# Mutating a nanobody against a DUF4136 domain-containing protein

The target is a DUF4136 domain-containing protein, or possibly one domain of it, and the binder is a nanobody (VHH).

Target sequence: MTYAKAVVSACLLLSLCQCDKVMSALKPAKAPPGPFAYTLRLDMTPAAAARMKEKDYHLNVHAFYYGRAVVPKAANADELNRIQLGYELNPFPADTRAMAMTGEGIDSRLFGQIEDEQPYVLITVYAVNRGNFENDMLTCNNYINQIAEVRKTAAVVRCHLQGEAG

Starting nanobody: EVQLLESGGGLVQPGGSLRLSCAASGRNFNRLVVAWFRQAPGKERELVSEILTGDTPKYADSVKGRFTISRDNSKNTLYLQMNSLKPEDTAVYYCNAQEPVGNRLKSYWGQGTLVTVSS

Here is the predicted structure of the unmutated complex.
Amino acid sequence: MTYAKAVVSACLLLSLCQCDKVMSALKPAKAPPGPFAYTLRLDMTPAAAARMKEKDYHLNVHAFYYGRAVVPKAANADELNRIQLGYELNPFPADTRAMAMTGEGIDSRLFGQIEDEQPYVLITVYAVNRGNFENDMLTCNNYINQIAEVRKTAAVVRCHLQGEAG
Amino acid sequence: EVQLLESGGGLVQPGGSLRLSCAASGRNFNRLVVAWFRQAPGKERELVSEILTGDTPKYADSVKGRFTISRDNSKNTLYLQMNSLKPEDTAVYYCNAQEPVGNRLKSYWGQGTLVTVSS
Repeated sequence: MTYAKAVVSACLLLSLCQCDKVMSALKPAKAPPGPFAYTLRLDMTPAAAARMKEKDYHLNVHAFYYGRAVVPKAANADELNRIQLGYELNPFPADTRAMAMTGEGIDSRLFGQIEDEQPYVLITVYAVNRGNFENDMLTCNNYINQIAEVRKTAAVVRCHLQGEAG
Repeated sequence: EVQLLESGGGLVQPGGSLRLSCAASGRNFNRLVVAWFRQAPGKERELVSEILTGDTPKYADSVKGRFTISRDNSKNTLYLQMNSLKPEDTAVYYCNAQEPVGNRLKSYWGQGTLVTVSS
């Protein structure tokens, strides 16, 4: 009948680090943002925004996470000497303009293999219609930066219609 | 499906300048992540310069202050202005573009343009 007291007592006898670990394991239904979470903002031209109101469009955000390999030609590096750390592919409603990106796809176990332990993100945004076809009608600027820099300020991606203002 | 065509290479004396261009076709240039690479004889390909967020450039240490990367999205063209050229800059220069396709990044390469820095 003292299991609850025993658990509390054991936590008090353990280091503060272990108590923090136990409290983290009791995550609420809405978890706090992780160490790599960031905000992406979309800046659409009026014409692009109007087109996205047509039915059955949504936005896909692809975030590719990588680091620059410290070992030349590492077996898990691509021909650009980059190690994939993970990715995020998130759908959003067509009227979304501020997007929470989790960074949870980043495999931090690989950080010892990348330059300065600094992960990068490559973000691309594109429209998808009701047939699940990628649609080149919407053109968005890419975004690439270090995660540490992205977290200081929101990433901003600008989008316009193909051929607009061209 | 993306095609990249470099131009502007040639023979130049030390201290000279060249401007490389990379014309992209097949898809809207704005969706591409672009960079310049080079490969000197007997050496591995190395990153020269890339454009980060909002046209913020990044350079290899060996070219900082001498090379300038830029892009013109209205012309679907990537540039590399190379000033104060040295014999060590002799290499084939490659344009690179990356495009997300599903869960992967697809990389496209141009054929390269030769830069020779020699007296």

The site is a set of strands and adjoining loops. At the start, the nanobody's CDR1 and CDR2 meet target T139 and N142 to I144, CDR3 covers target F64, Y87, L122 and T124, and the framework reaches target K73, E79 and L80. Numbering is sequential along each chain and follows no antibody scheme.

All structures and binding changes here are computed predictions, not measurements. Each mutant is built on the incumbent, the best design so far, and compared with it. Residues belong to the nanobody unless marked as the target's.

## T53→N/N103→G

In CDR2, T53 lies against target Y143 and shares a backbone hydrogen bond with target I144, while N103 in CDR3 rests on target Y87. The mutant ranks about level with the starting design, which stays the incumbent. N53 only grazes target N142, and the G103 backbone bonds to target Q84, so losses and gains may cancel.

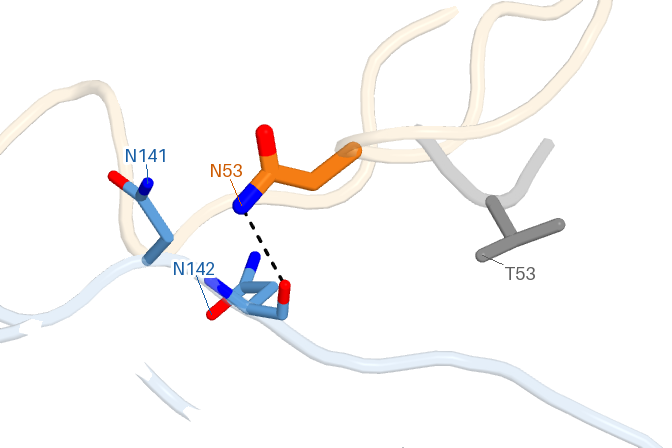
T53→N near target N141 and N142, with the old side chain gray, the new one orange and target residues blue. Throughout, dashed lines are the polar contacts of just the one model drawn; the discussion ignores those that don't recur across predictions.

## T53→A/S107→D

T53 again gives up its side chain beside target Y143, and S107 in CDR3 starts out brushing target E79 and L80. The pair is predicted to destabilize the complex and is dropped. The pose is too uncertain to read contacts from, though aspartate might be repelled by target E79.

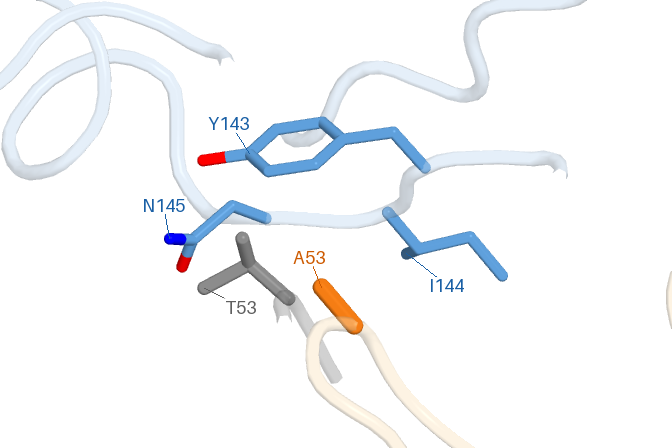
T53→A with target Y143, I144 and N145.

## T53→N/K58→R/N103→G

The first pair returns with a mutation of CDR2's K58, which lies against the like-charged target R68 and hydrogen-bonds to target Y120. This mutant ranks higher and becomes the incumbent. N53 bonds to the backbone of target C140 and N142, and G103 to target H62 and Q84. Only R58 separates it from the first mutant, so arginine appears to help in this background. The contacts do not say why: R58 still faces target R68, and E50 loses its salt bridge to that residue.

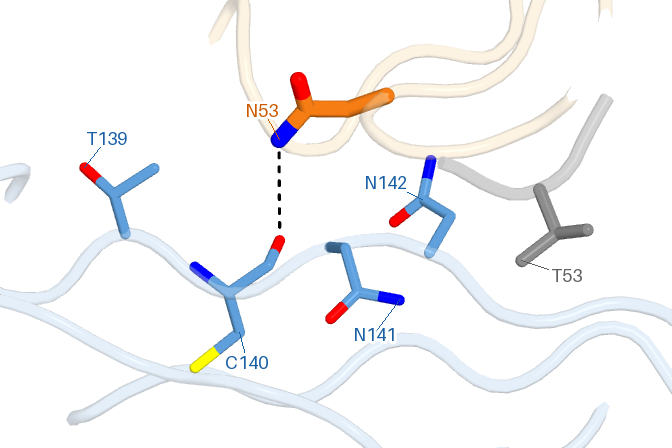
T53→N with target T139, C140, N141 and N142.

## G103→S/S107→G

In the incumbent, the G103 backbone bonds to target H62 and Q84, and S107 to target E79. Changing both is expected to hurt, so neither is kept. S103 retains the bond to target Q84 and reaches target Y87, but its bond to target H62 is gone and G107 makes no lasting contact. Either loss could be responsible.

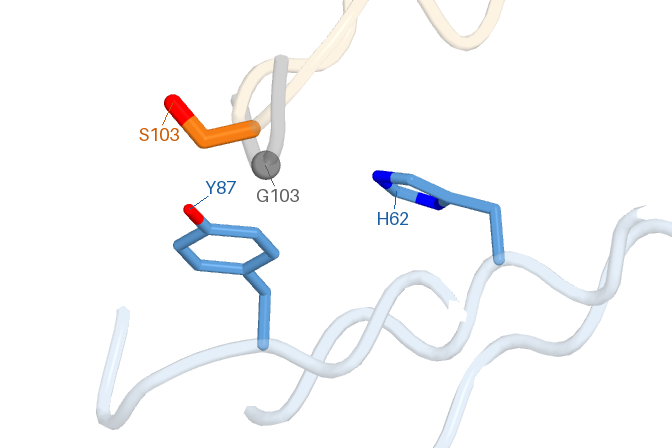
G103→S with target H62 and Y87.

## G54→I/G103→P

G54 in CDR2 skims target N141, and G103 bonds to target H62 and Q84. Predicted stability is essentially unchanged, and the incumbent stands. I54 settles against target N141, while P103 keeps the bond to target Q84 and meets target Y87. The added nonpolar contact seems to bring no net benefit.

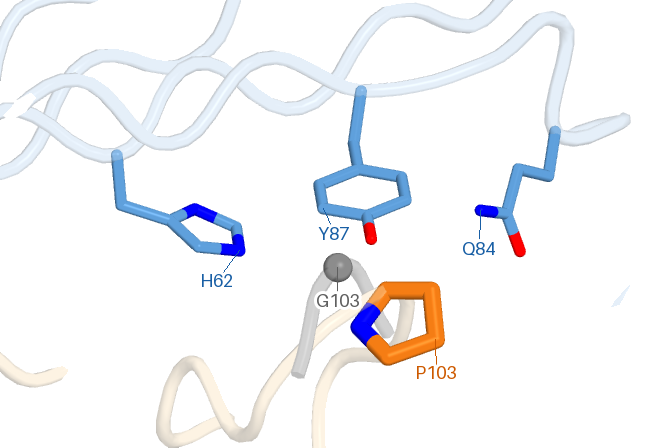
G103→P with target H62, Q84 and Y87.

## A35→T/G103→R

A35 in CDR1 has slight contact with target L80, and G103 supplies its backbone bonds to target H62 and Q84. The mutant ranks lower and is set aside. T35 finds no stable partner, and R103 leans on target Y87 without those bonds, which may account for the decline.

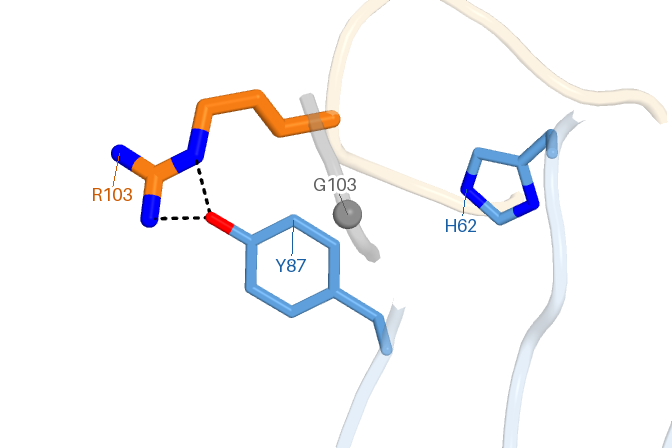
G103→R with target H62 and Y87.

## G54→E/P57→A

Both mutations fall in CDR2, where G54 skims target N141 and P57 has no persistent target contact. Together they are predicted to stabilize the complex greatly, giving a new incumbent. E54 lies along target R158 and forms a salt bridge with it, while N30 and L32 in CDR1 gain hydrogen bonds to the target's N141–N142 loop. The charge pair is a plausible cause, but A57, though still off the target, may contribute by freeing the backbone.

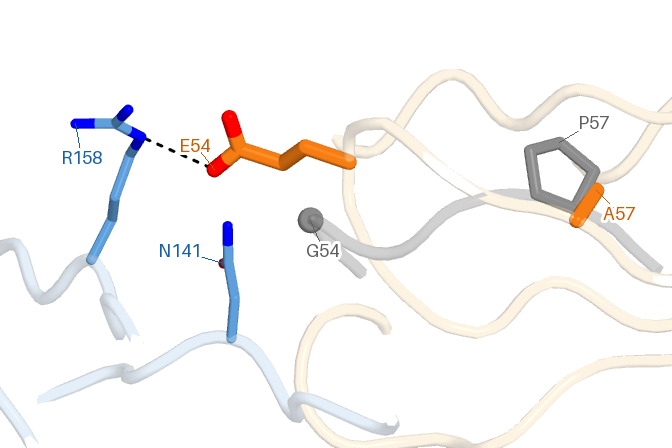
G54→E/P57→A with target N141 and R158.

## R27→Y/I51→G/L52→M

R27 in CDR1 rests on target D136. In CDR2, I51 grazes target I144, and L52 holds that residue by side-chain contact and a backbone hydrogen bond. This mutant ranks far lower and is discarded. The pose shifts: G51 bonds to target N142, but Y27 and M52 make only glancing contacts, and N30 and R31 lose bonds to the target's N141–N142 loop. Losing the hold on target I144, or the support of I51, may unseat the loops.

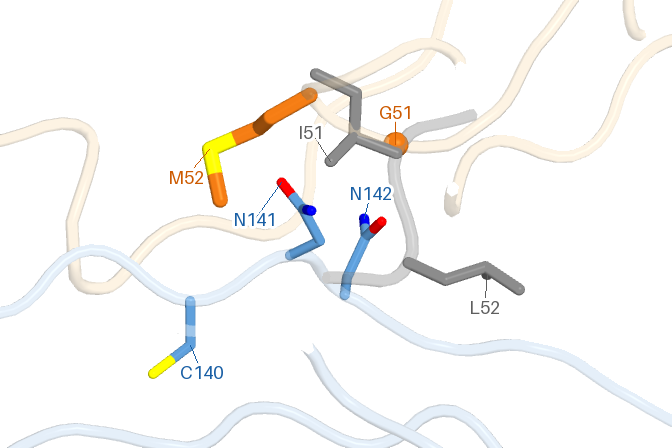
L52→M and I51→G with target C140, N141 and N142.

## R31→T/E54→Y

R31 in CDR1 forms a salt bridge with target E134 and bonds to target L138 and N142, while E54 pairs with target R158. The mutations are expected to hurt and are not retained. T31 touches target T139 and keeps its backbone bond to target N142. Y54 lies against target Y143 and R158 and bonds to the backbone of target V156. These contacts apparently cannot replace the salt bridges and the N30 bonds that also disappear.

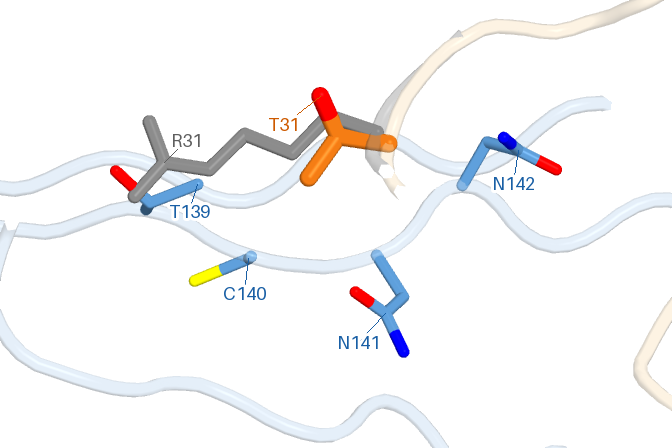
R31→T with target T139, C140, N141 and N142.

## E54→Q/N96→G/G103→A

E54 is paired with target R158. In CDR3, N96 is close to target E79 and L80, and G103 now just brushes target H62. Strong destabilization is predicted, leaving the incumbent in place. Q54 only skims target N141 and R158, G96 loses touch, and A103 meets target Q84 and Y87. The missing charge at 54 is a likely factor, although the CDR3 mutations may share the cost.

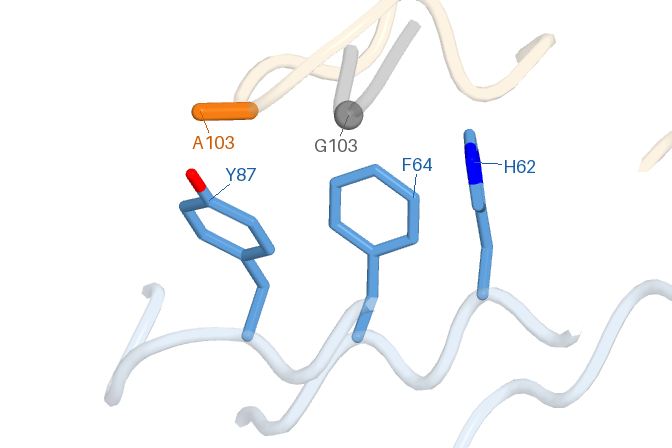
G103→A with target H62, F64 and Y87.

## N30→S/L105→M

N30 touches target T139 and hydrogen-bonds to target N141 and N142, and L105 in CDR3 sits on target F64 and L122. The mutant ranks below the incumbent and is dropped. S30 bonds to the backbone of target C140 and N142, M105 keeps leucine's partners, and E54 fits less closely against target R158. These modest changes offer no clear explanation.

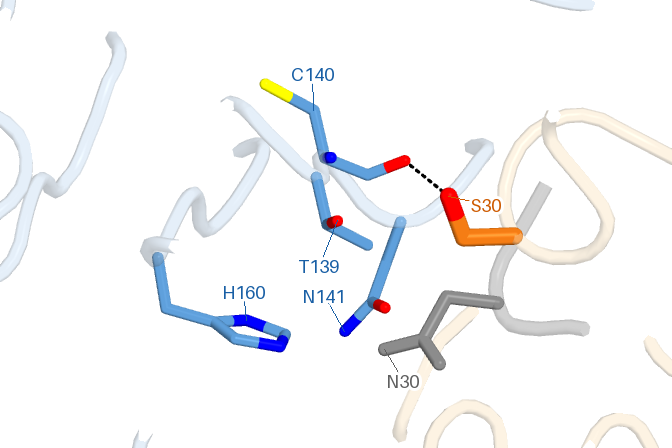
N30→S with target T139, C140, N141 and H160.

## L52→F/L105→I

L52 holds target I144, and L105 spans target F64 and L122. The swaps are expected to hurt considerably, and both leucines stay. F52 still touches target I144, but both it and N53 lose their hydrogen bonds to that residue's backbone. I105 reaches only target F64. Shape probably matters at one or both positions, since all these side chains are hydrophobic.

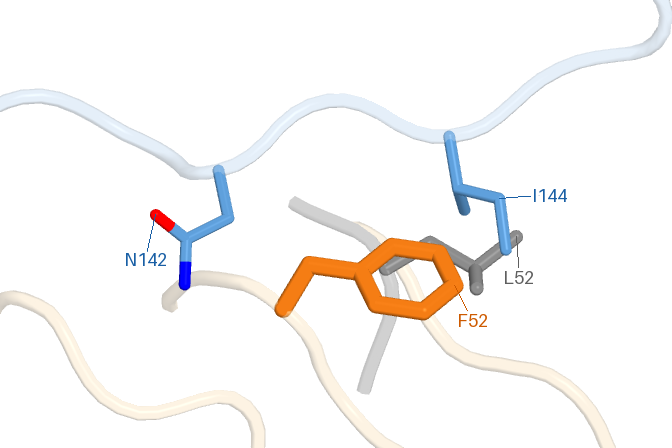
L52→F with target N142 and I144.

## R31→K/L52→V/R58→N

R31 engages target E134, L138 and N142, L52 holds target I144, and R58 lies against target R68. The mutant ranks far lower and is not carried forward. K31 remains well connected, including a salt bridge to target D136, whereas V52 and N58 scarcely reach their partners and N30 loses hydrogen bonds. The shortened CDR2 side chains are plausible causes.

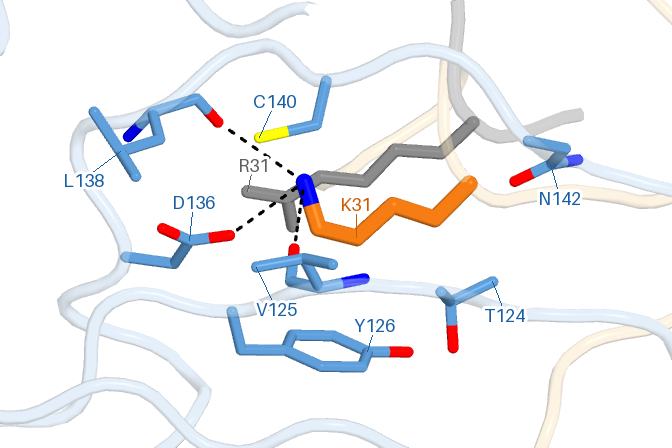
R31→K with target T124, V125, Y126, D136, L138, C140 and N142.

## E54→Q/R58→Q

E54 pairs with target R158, and R58 adjoins target R68. Neutralizing both is predicted to destabilize the complex sharply, so the incumbent holds. Q54 contacts target N141 and hydrogen-bonds to target R158, while Q58 only brushes target R68 and Y120. A hydrogen bond may be a poor substitute for the salt bridge, and any relief from repulsion at 58 does not rescue the mutant.

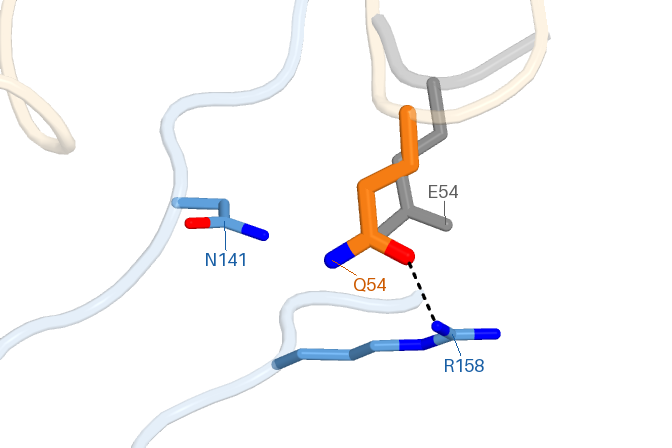
E54→Q with target N141 and R158.

## N28→L/L32→V

In CDR1, N28 lightly touches target T139 and Q162, and the L32 backbone bonds to target N142. This mutant ranks much lower and is discarded. L28 has no lasting contact. V32 keeps its bond, but N30 and R31 lose theirs to the target's N141–N142 loop despite finding other partners, which suggests that CDR1 rearranges unfavorably.

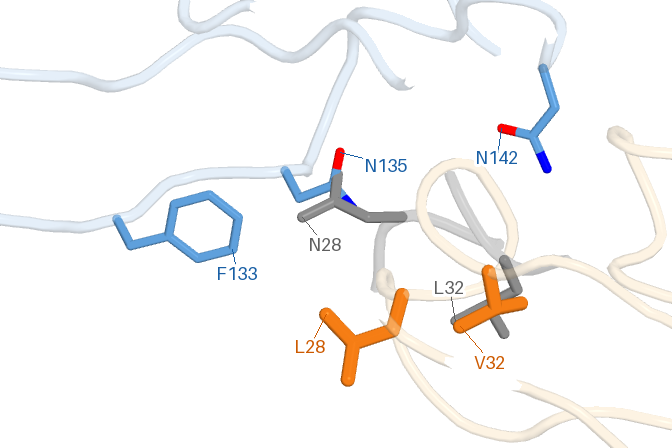
N28→L/L32→V with target F133, N135 and N142.

## N30→S/V33→A

N30 bonds to target N141 and N142, and V33, also in CDR1, rests on target L122 and I144. The pair is expected to help and becomes the incumbent. S30 keeps the backbone bond to target N142, A33 makes only light contacts, and R31 and P100 gain contact with target T124 and H62, respectively. Smaller side chains may let the loops settle closer. However, those gains also appeared in the lower-ranking N30→S/L105→M, so they cannot be the whole explanation.

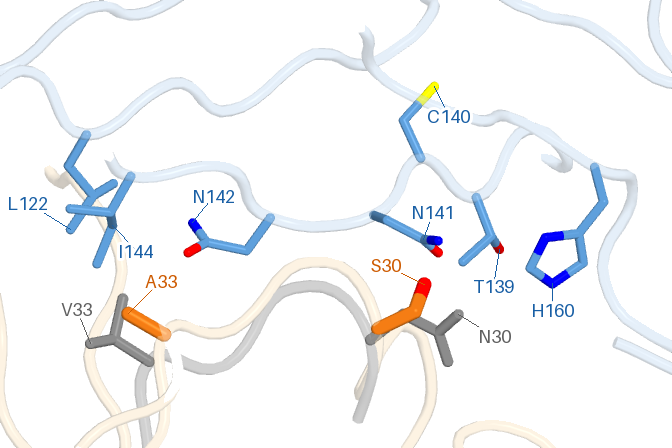
N30→S/V33→A with target L122, T139, C140, N141, N142, I144 and H160.

## L32→E/P100→F

L32 now only grazes target N142, and P100 in CDR3 nests among target H62, L122 and T124. The mutant is predicted to destabilize the complex and is not kept. E32 remains peripheral. F100 trades target L122 for target Y126, R31 leaves target T124, and G103 loses its bond to target Q84. The larger ring may displace its neighbors, though the added charge could also matter.

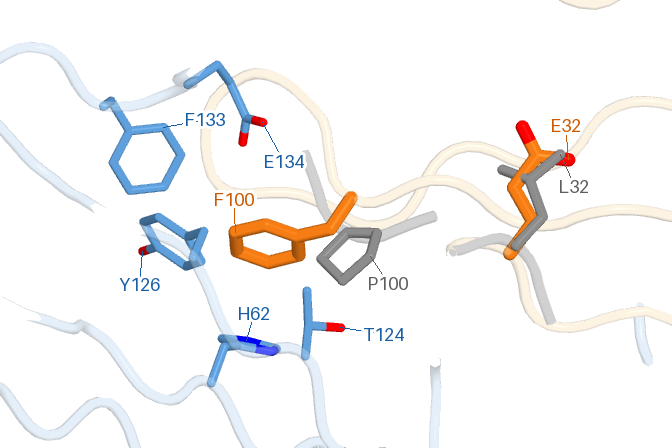
P100→F and L32→E with target H62, T124, Y126, F133 and E134.

## What the predictions favor

The best design overall carries N30→S/V33→A/T53→N/G54→E/P57→A/K58→R/N103→G. It ranks far above the start, and its interface is predicted with confidence.

Final nanobody: EVQLLESGGGLVQPGGSLRLSCAASGRNFSRLAVAWFRQAPGKERELVSEILNEDTARYADSVKGRFTISRDNSKNTLYLQMNSLKPEDTAVYYCNAQEPVGGRLKSYWGQGTLVTVSS

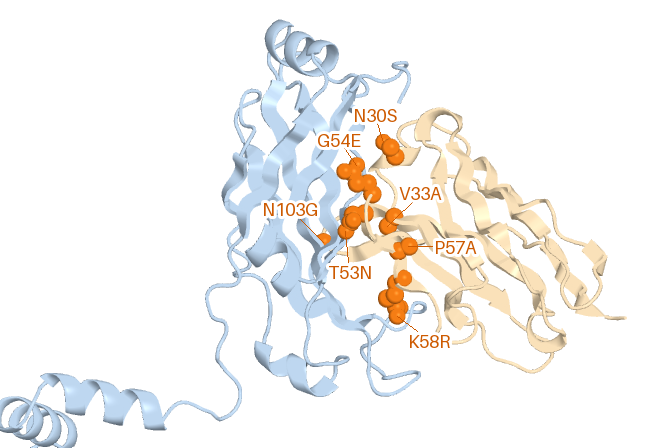
The final complex, with the target pale blue, the nanobody pale orange and the side chains that differ from the start as orange spheres.

Because mutations came in groups, most preferences are inferences. In CDR2, the predictions favor glutamate at 54 opposite target R158, leucine at 52 against target I144, and N53 hydrogen-bonding to the target backbone. They also favor arginine at 58, despite the like charge of target R68, which E50 pairs with.

In CDR1, they favor the small pair S30 and A33, the polar N28 beside target T139 and Q162, and arginine at 31 near target D136, with backbone bonds to target N142 preserved. In CDR3, compact P100 and branched L105 cover the target patch of H62, F64, L122 and T124. Glycine suffices at 103, where side chains reaching target Y87 show no evident advantage. The framework contacts, E44 with target K73 and F37 and W109 around target L80, are present in the final design but untested by mutation.

The predictions argue against removing the charge at 54, reshaping L52 or L105, shortening R58, adding bulk at 100, or disturbing the backbone bonds along target N142 to I144.